# Reshaping a minibinder against an Aeromonas cavernicola DUF192 domain-containing protein

The target sequence: MMLLATLCVYSSDGQSKMPENKIKIGQQELTVEVANTDKDRQVGLMNRKKLGAQDGMLFIFDDNRPYCMWMKNTLIPLSVAFADECGNILNIEDMLPQTDEQHCALGNARFALEMNKGWFEQHKISPGMRIETGLLCDGF

The starting 68-residue minibinder: ANAMEITDDEIVFVFEGAVKMKDEKLLKLFFKFLELYPRFESNEASTEEAKEAFTIFYTLYNKVEEKQ

Backbone model:
């Protein structure tokens, strides 16, 4: 089990960030916000007006399920990579702002990583590649 | 985005609203949701079953919310 070290940071405009953690994908090493509680996952990136080019959010679900997400109240275009409990990417979807279209994992996902729209394509990240979250994937 | 996670409070809200509205079609949809959603919660649902459960639930939620 890996201990996540987090630092909460408030922006000057009063918006609070979720705790951050480091992850790796391919040649990329990223520091992303982590949504690891029911409340944080229900908020996600809603109402954010911008996201830095290498910023993102890692959703950590409580179980392995075909979780769905939507862009209701999300103002910026994003891409999502759903990943199983070992971080293997199942599918990647581009998502249009302020839409109710469901975006669901094609299989049982433990994680969803959100980046600016096109980020995964730009960095040649595709299904079958692995997000290294630091969490153990073999519990059976 | 944000996760589509249904809370117990939301389920109660939808059920009580559908009963109060006395709308048999809404209640039939709610019971269809109750057939599907436990499969999602027990990790037995396909992606298509999960999408259907969420579609049904938020259709109901919106109709009940409009009447409140």
């Amino acid at each position: 089990m890996m201990l996540l070290a987090t630092l909460c940071v408030y922006s000057s405009d009063g918006q609070s960030k979720m705790p951050e953690n480091k992850i790796k994908i391919g040649q990329q090493e990223l520091t992303v916000e982590v949504a690891n509680t029911d409340k944080d996952r229900q908020v996600g990136l809603m109402n954010r007006k911008k996201l830095g080019a290498q910023d993102g959010m890692l959703f950590i679900f409580d179980d392995n399920r075909p979780y769905c997400m939507w862009m209701k109240n999300t103002l910026i275009p994003l891409s999502v990579a759903f990943a199983d409990e070992c971080g293997n990417i199942l599918n990647i979807e581009d998502m249009l702002p302020q839409t109710d279209e469901q975006h669901c994992a094609l299989g049982n996902a433990r994680f969803a990583l959100e980046m600016n729209k096109g980020w995964f394509e730009q960095h040649k990240i595709s299904p079958g590649m692995r997000i290294e979250t630091g969490l153990l994937c073999d519990g059976f | 985005a944000n996760a589509m996670e249904i809370t117990d409070d939301e389920i109660v809200f939808v059920f009580e609203g559908a009963v109060k509205m006395k709308d048999e079609k809404l209640l039939k949809l709610f019971f269809k949701f109750l057939e599907l959603y436990p499969r999602f919660e027990s990790n037995e649902a396909s992606t298509e079953e999960a999408k259907e459960a969420f579609t049904i639930f938020y259709t109901l939620y919106n109709k009940v919310e409009e009447k409140q």

The site had two parts. The binder's N-terminal loop made backbone hydrogen bonds to target Arg41, Leu45, Cys68 and Trp70, while its second and third helices lay against the target loops around Arg65 and Gln102. Nothing was measured: every structure and outcome was computed. Each mutant was built on, and compared with, the best design so far, the reference.

## 1. Ala50Asn and Lys51Arg

Binder Ala50 rested on target Pro66, and Lys51 met target Gln102 and Cys104. The model said this pair greatly weakened the interface. Asn50 only grazed Pro66, and Arg51 lost the hydrogen bond to Gln102. A polar amide may have suited the proline ring poorly, though either substitution could have been responsible.

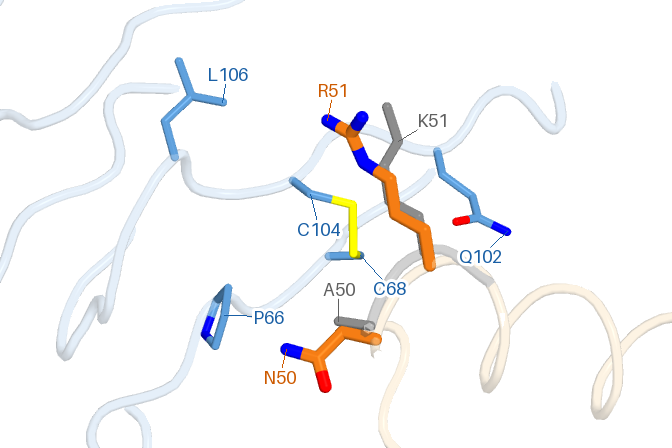
Ala50Asn and Lys51Arg, with old side chains gray, new ones orange, and target Pro66, Gln102 and Cys104 blue. These views use one predicted model apiece and draw its polar contacts as dashes; the discussion ignores those that don't recur across predictions.

## 2. Met4Ser and Phe40Tyr

Binder Met4 touched target Cys68, Met69, Trp70 and Gln102; Phe40 covered target Arg65 through Tyr67. Together, the substitutions favored predicted binding, and this mutant became the reference. Ser4 kept the backbone bond to Cys68 and hydrogen-bonded to Gln102, while Tyr40 held Arg65. That new polar bond may have outweighed the lost packing.

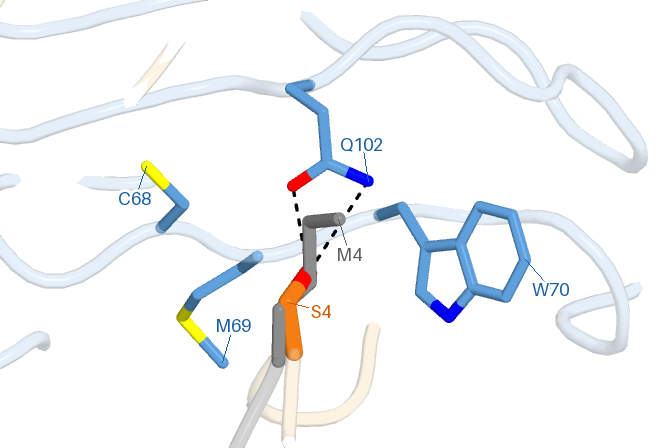
Met4Ser beside target Cys68, Met69, Trp70 and Gln102.

## 3. Phe54Tyr

Binder Phe54 lay against target Cys68 and Gln102. Adding a hydroxyl was a predicted loss for binding. The ring kept both neighbors, but binder Ser4 lost its backbone bond to Cys68, suggesting that accommodating the hydroxyl disturbed the N-terminal loop.

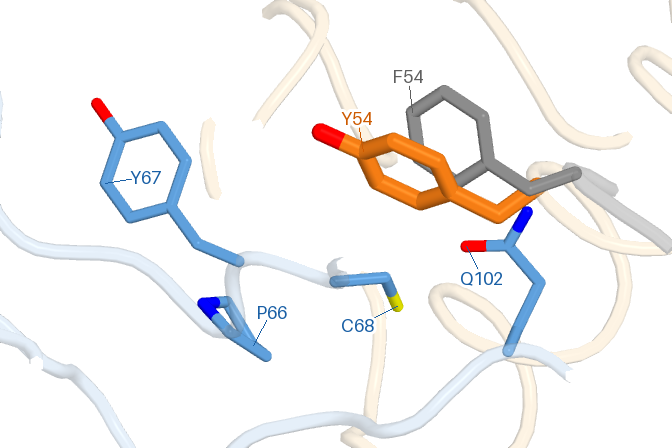
Phe54Tyr beside target Cys68 and Gln102.

## 4. Thr47Ile and Phe54Leu

Binder Thr47 hydrogen-bonded to the target backbone at Ala105 and Gly107, and Phe54 touched target Cys68 and Gln102. Given both substitutions, the model expected essentially unaltered binding, so the reference stayed. Ile47 leaned on target Pro66 and Leu106, and Leu54 kept its partners. Hydrophobic contact perhaps compensated for the lost bonds.

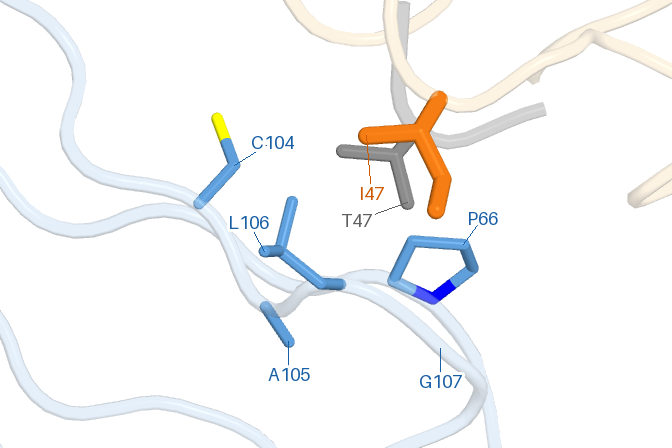
Thr47Ile near target Pro66, Ala105, Leu106 and Gly107.

## 5. Ala1Gly and Asn2Met

Binder Ala1 nestled among target Met69, Met71 and Met95, while Asn2 bonded to the backbones of target Gln42 and Trp70. The thing to know about this pair is that it sharply weakened the modelled interaction. Met2 moved onto target Phe61, Tyr67 and Met69, and binder residues 1 to 3 each took over the next residue's backbone partner. Methionine's preference for hydrophobic surroundings may have driven this register shift.

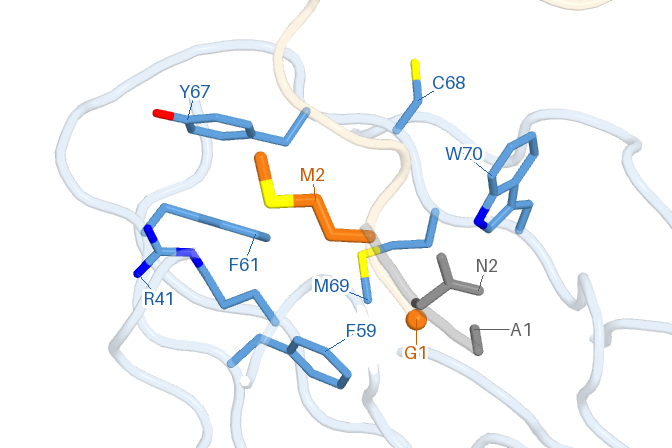
Ala1Gly and Asn2Met near target Arg41, Phe61, Met69 and Trp70.

## 6. Ala1Gly and Asn43His

Binder Ala1 sat among those target methionines, and Asn43, between helices, bonded to target Asn64's backbone. The computed verdict was an improved binder, and both substitutions were carried forward. Gly1 gave up the packing but kept its backbone bonds to target Leu45, Thr74 and Glu114. His43 hydrogen-bonded to target Asp63 and lay against Arg65, plausibly supplying the gain, although it was never tested alone.

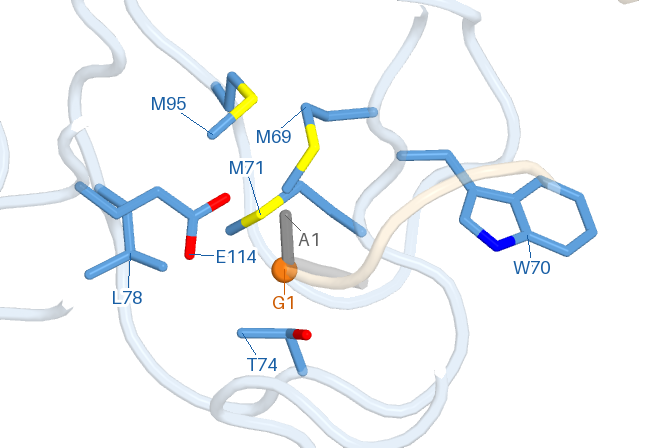
Ala1Gly among target Met69, Met71, Thr74, Met95 and Glu114.

## 7. Asn2Ile

Binder Asn2 contacted target Gln42, Met46 and Trp70. The model said isoleucine left the interface about as strong, and it was not kept. Ile2 settled against target Phe61, Tyr67 and Met69, shifting the register again. A shift was thus not always costly; here new packing may have balanced the bonds binder Gly1 lost.

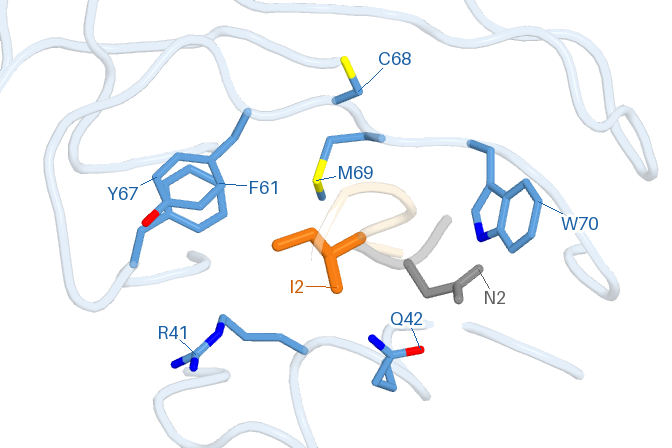
Asn2Ile near target Arg41, Gln42, Phe61 and Met69.

## 8. Asn2His

Binder Asn2 still bridged target Gln42 and Trp70. Histidine here favored predicted binding and entered the reference. His2 preserved the register, added packing and a hydrogen bond with Trp70, and reached target Lys72's backbone. A ring able both to pack and to hydrogen-bond probably suited this partly polar spot.

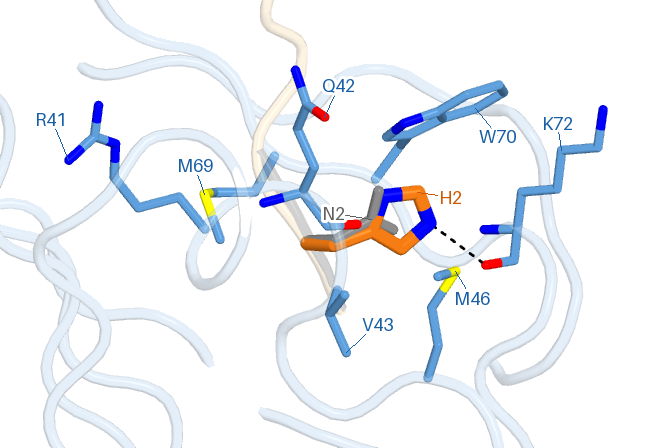
Asn2His among target Gln42, Met46, Trp70 and Lys72.

## 9. Thr47Ser and Ala50His

Binder Thr47 held the target backbone at Ala105 and Gly107, and Ala50 faced target Pro66. This pair was a large predicted loss. Ser47 dropped the Ala105 bond, and although His50 bonded to Pro66's backbone, binder Tyr40 left that proline. As in mutant 1, enlarging position 50 may have crowded the interface.

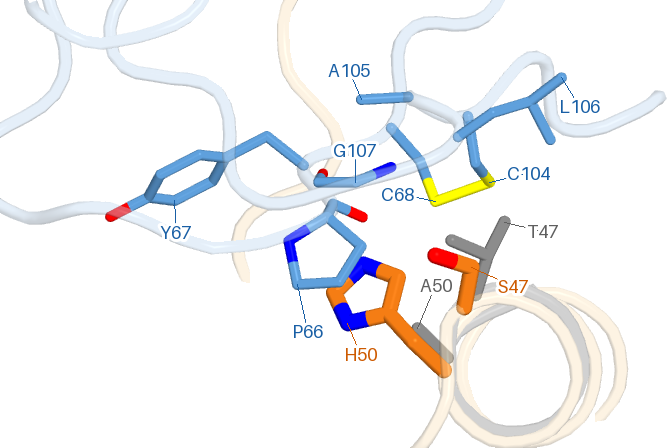
Thr47Ser and Ala50His beside target Pro66, Ala105 and Gly107.

## 10. Glu41Asp and Phe54Leu

Binder Glu41 bonded through its backbone to target Arg65; Phe54 rested on target Cys68 and Gln102. Given these substitutions, the model expected diminished binding. Leu54 kept its neighbors, but Asp41 scarcely reached Arg65, and binder His43 lost its bond to target Asp63. Since mutant 4 tolerated leucine, aspartate seemed the likelier cause.

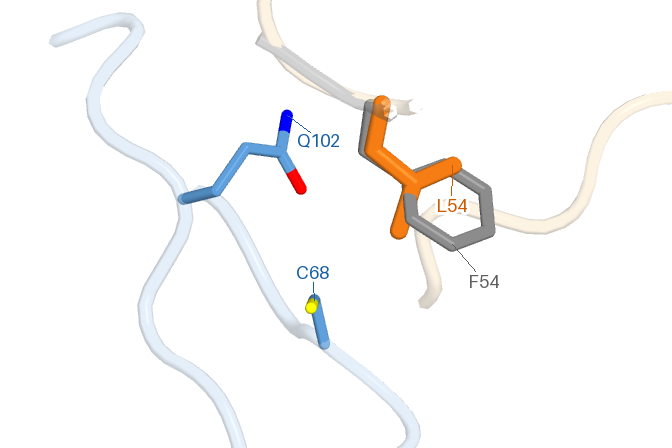
Phe54Leu against target Cys68 and Gln102.

## 11. Ala3Arg and Ala45Asn

Binder Ala3 touched target Arg41 and Phe61, while Ala45 merely brushed target Pro66. The point here is that the modelled interaction became far weaker. Arg3 formed a salt bridge with target Asp38 but brought positive charge beside Arg41, which lost its salt bridge to binder Glu5. Asn45 remained peripheral, so repulsion was a plausible explanation.

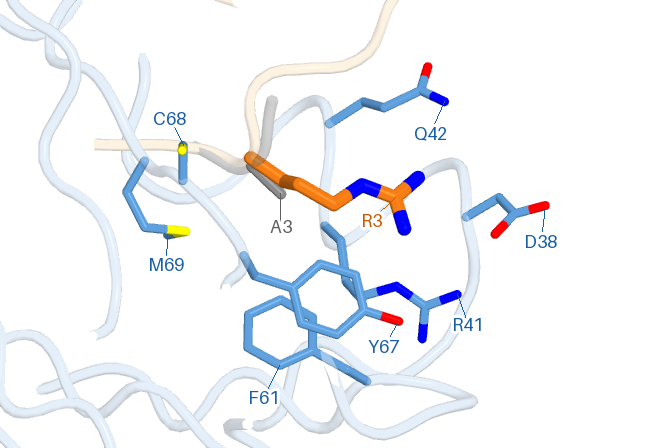
Ala3Arg near target Asp38, Arg41 and Phe61.

## 12. Tyr40Glu and Phe54His

Binder Tyr40 lay on target Arg65 and Pro66, and Phe54 on target Cys68 and Gln102. The predicted verdict was a severely impaired binder. Glu40 made no lasting contact, despite the arginine nearby, while His54 retained its partners. Losing the ring at 40 probably hurt, and polarity at 54 may have contributed.

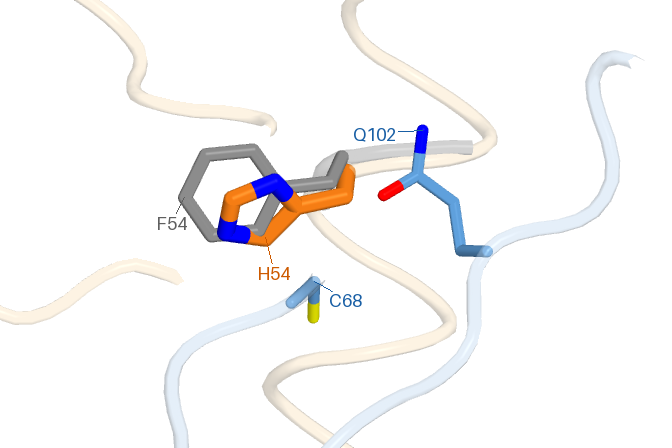
Phe54His against target Cys68 and Gln102.

## 13. Gly1Asn and His2Gln

Binder Gly1 bonded to target Leu45, Thr74 and Glu114, and His2 to target Gln42, Trp70 and Lys72. The model said replacing both greatly weakened the interface. Asn1 found new hydrogen bonds, but the register slipped, putting Gln2 against target Phe61 and Met69. Burying an amide there, while surrendering histidine's contacts, was probably costly.

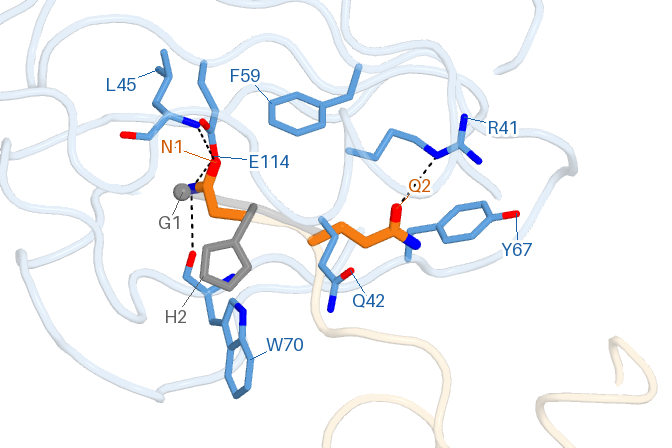
Gly1Asn and His2Gln near target Arg41, Leu45, Trp70 and Glu114.

## 14. Tyr58Ala

Binder Tyr58, on the third helix, leaned on target Trp70. Trimming it disfavored predicted binding. Ala58 still touched the tryptophan, but a methyl presumably covered less of it than an aromatic ring had.

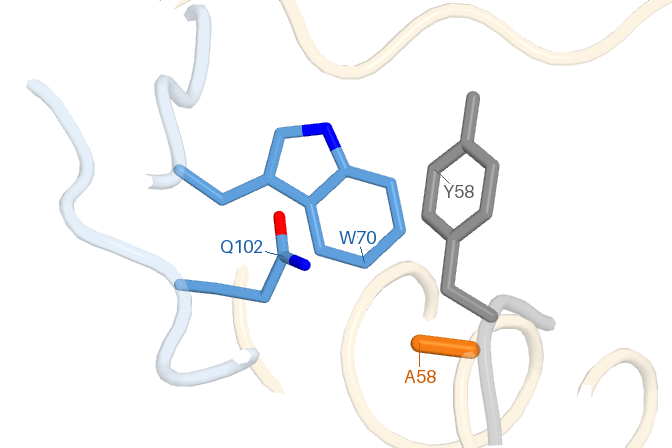
Tyr58Ala beside target Trp70 and Gln102.

## 15. His2Val and His43Asn

Binder His2 engaged target Gln42, Trp70 and Lys72; His43 engaged target Asp63 and Arg65. Replacing both was a computed loss for binding. Val2 slid onto target Phe59, Phe61 and Met69, and Asn43 returned to target Asn64. This fitted the idea that the histidines' contacts mattered, without separating their contributions.

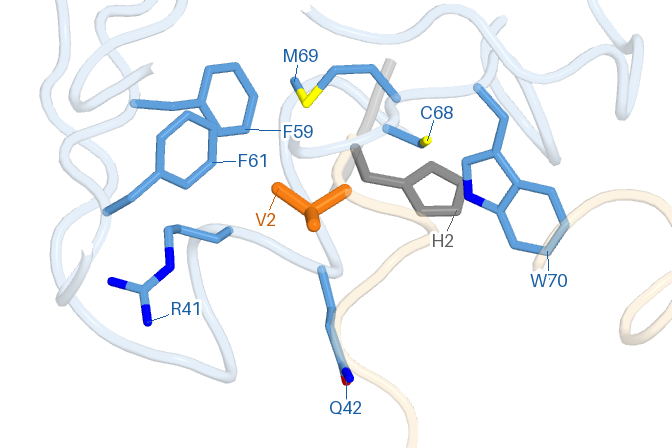
His2Val near target Phe59, Phe61, Met69 and Trp70.

## 16. Glu5Asn and Tyr40Phe

Binder Glu5 formed a salt bridge with target Arg41, close to Asp38, and Tyr40 touched target Arg65 and Pro66. Given this pair, the model expected diminished binding. Asn5 simply rested on target Gln42, whereas Phe40 kept tyrosine's contacts and added target Tyr67. The missing salt bridge seemed the likelier cause, though the hydroxyl may also have mattered.

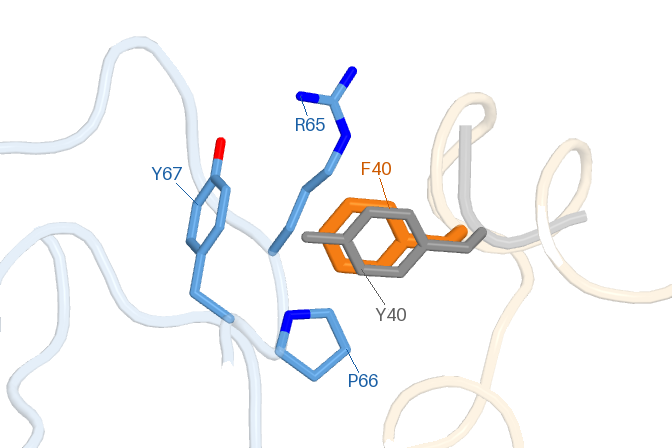
Tyr40Phe beside target Arg65, Pro66 and Tyr67.

## What this target wants

The best design was mutant 8, carrying Ala1Gly, Asn2His, Met4Ser, Phe40Tyr and Asn43His, and it was predicted to bind far better than the start.

Its sequence: GHASEITDDEIVFVFEGAVKMKDEKLLKLFFKFLELYPRYESHEASTEEAKEAFTIFYTLYNKVEEKQ

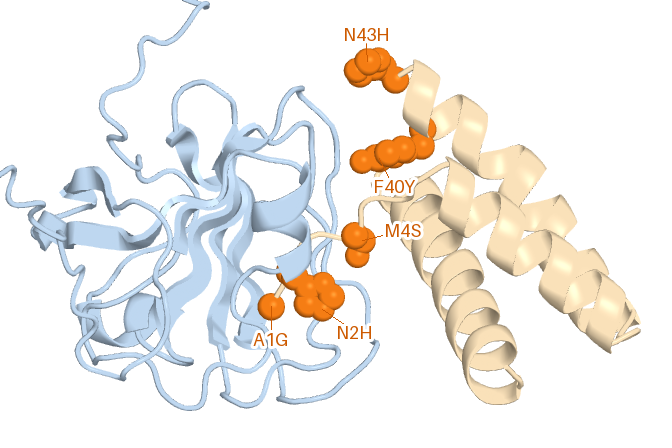
The final complex, with the target pale blue, the binder pale orange and the substituted side chains as orange spheres.

The predictions favored a binder whose N-terminal loop paired with the target backbone, with small residues at positions 1, 3 and 4 and glutamate at 5 facing target Arg41. Histidine at 2, against target Trp70, was the only gain shown in isolation. Further along the binder, they favored tyrosine at 40, glutamate at 41 and histidine at 43 around target Arg65, alanine at 50 against target Pro66, a nonpolar side chain at 54, and tyrosine at 58 over target Trp70.

They disfavored tyrosine at 54 and alanine at 58. On the less certain evidence of paired substitutions, they also argued against larger residues at 1 and 50, positive charge at 3, and removing the aromatic ring at 40.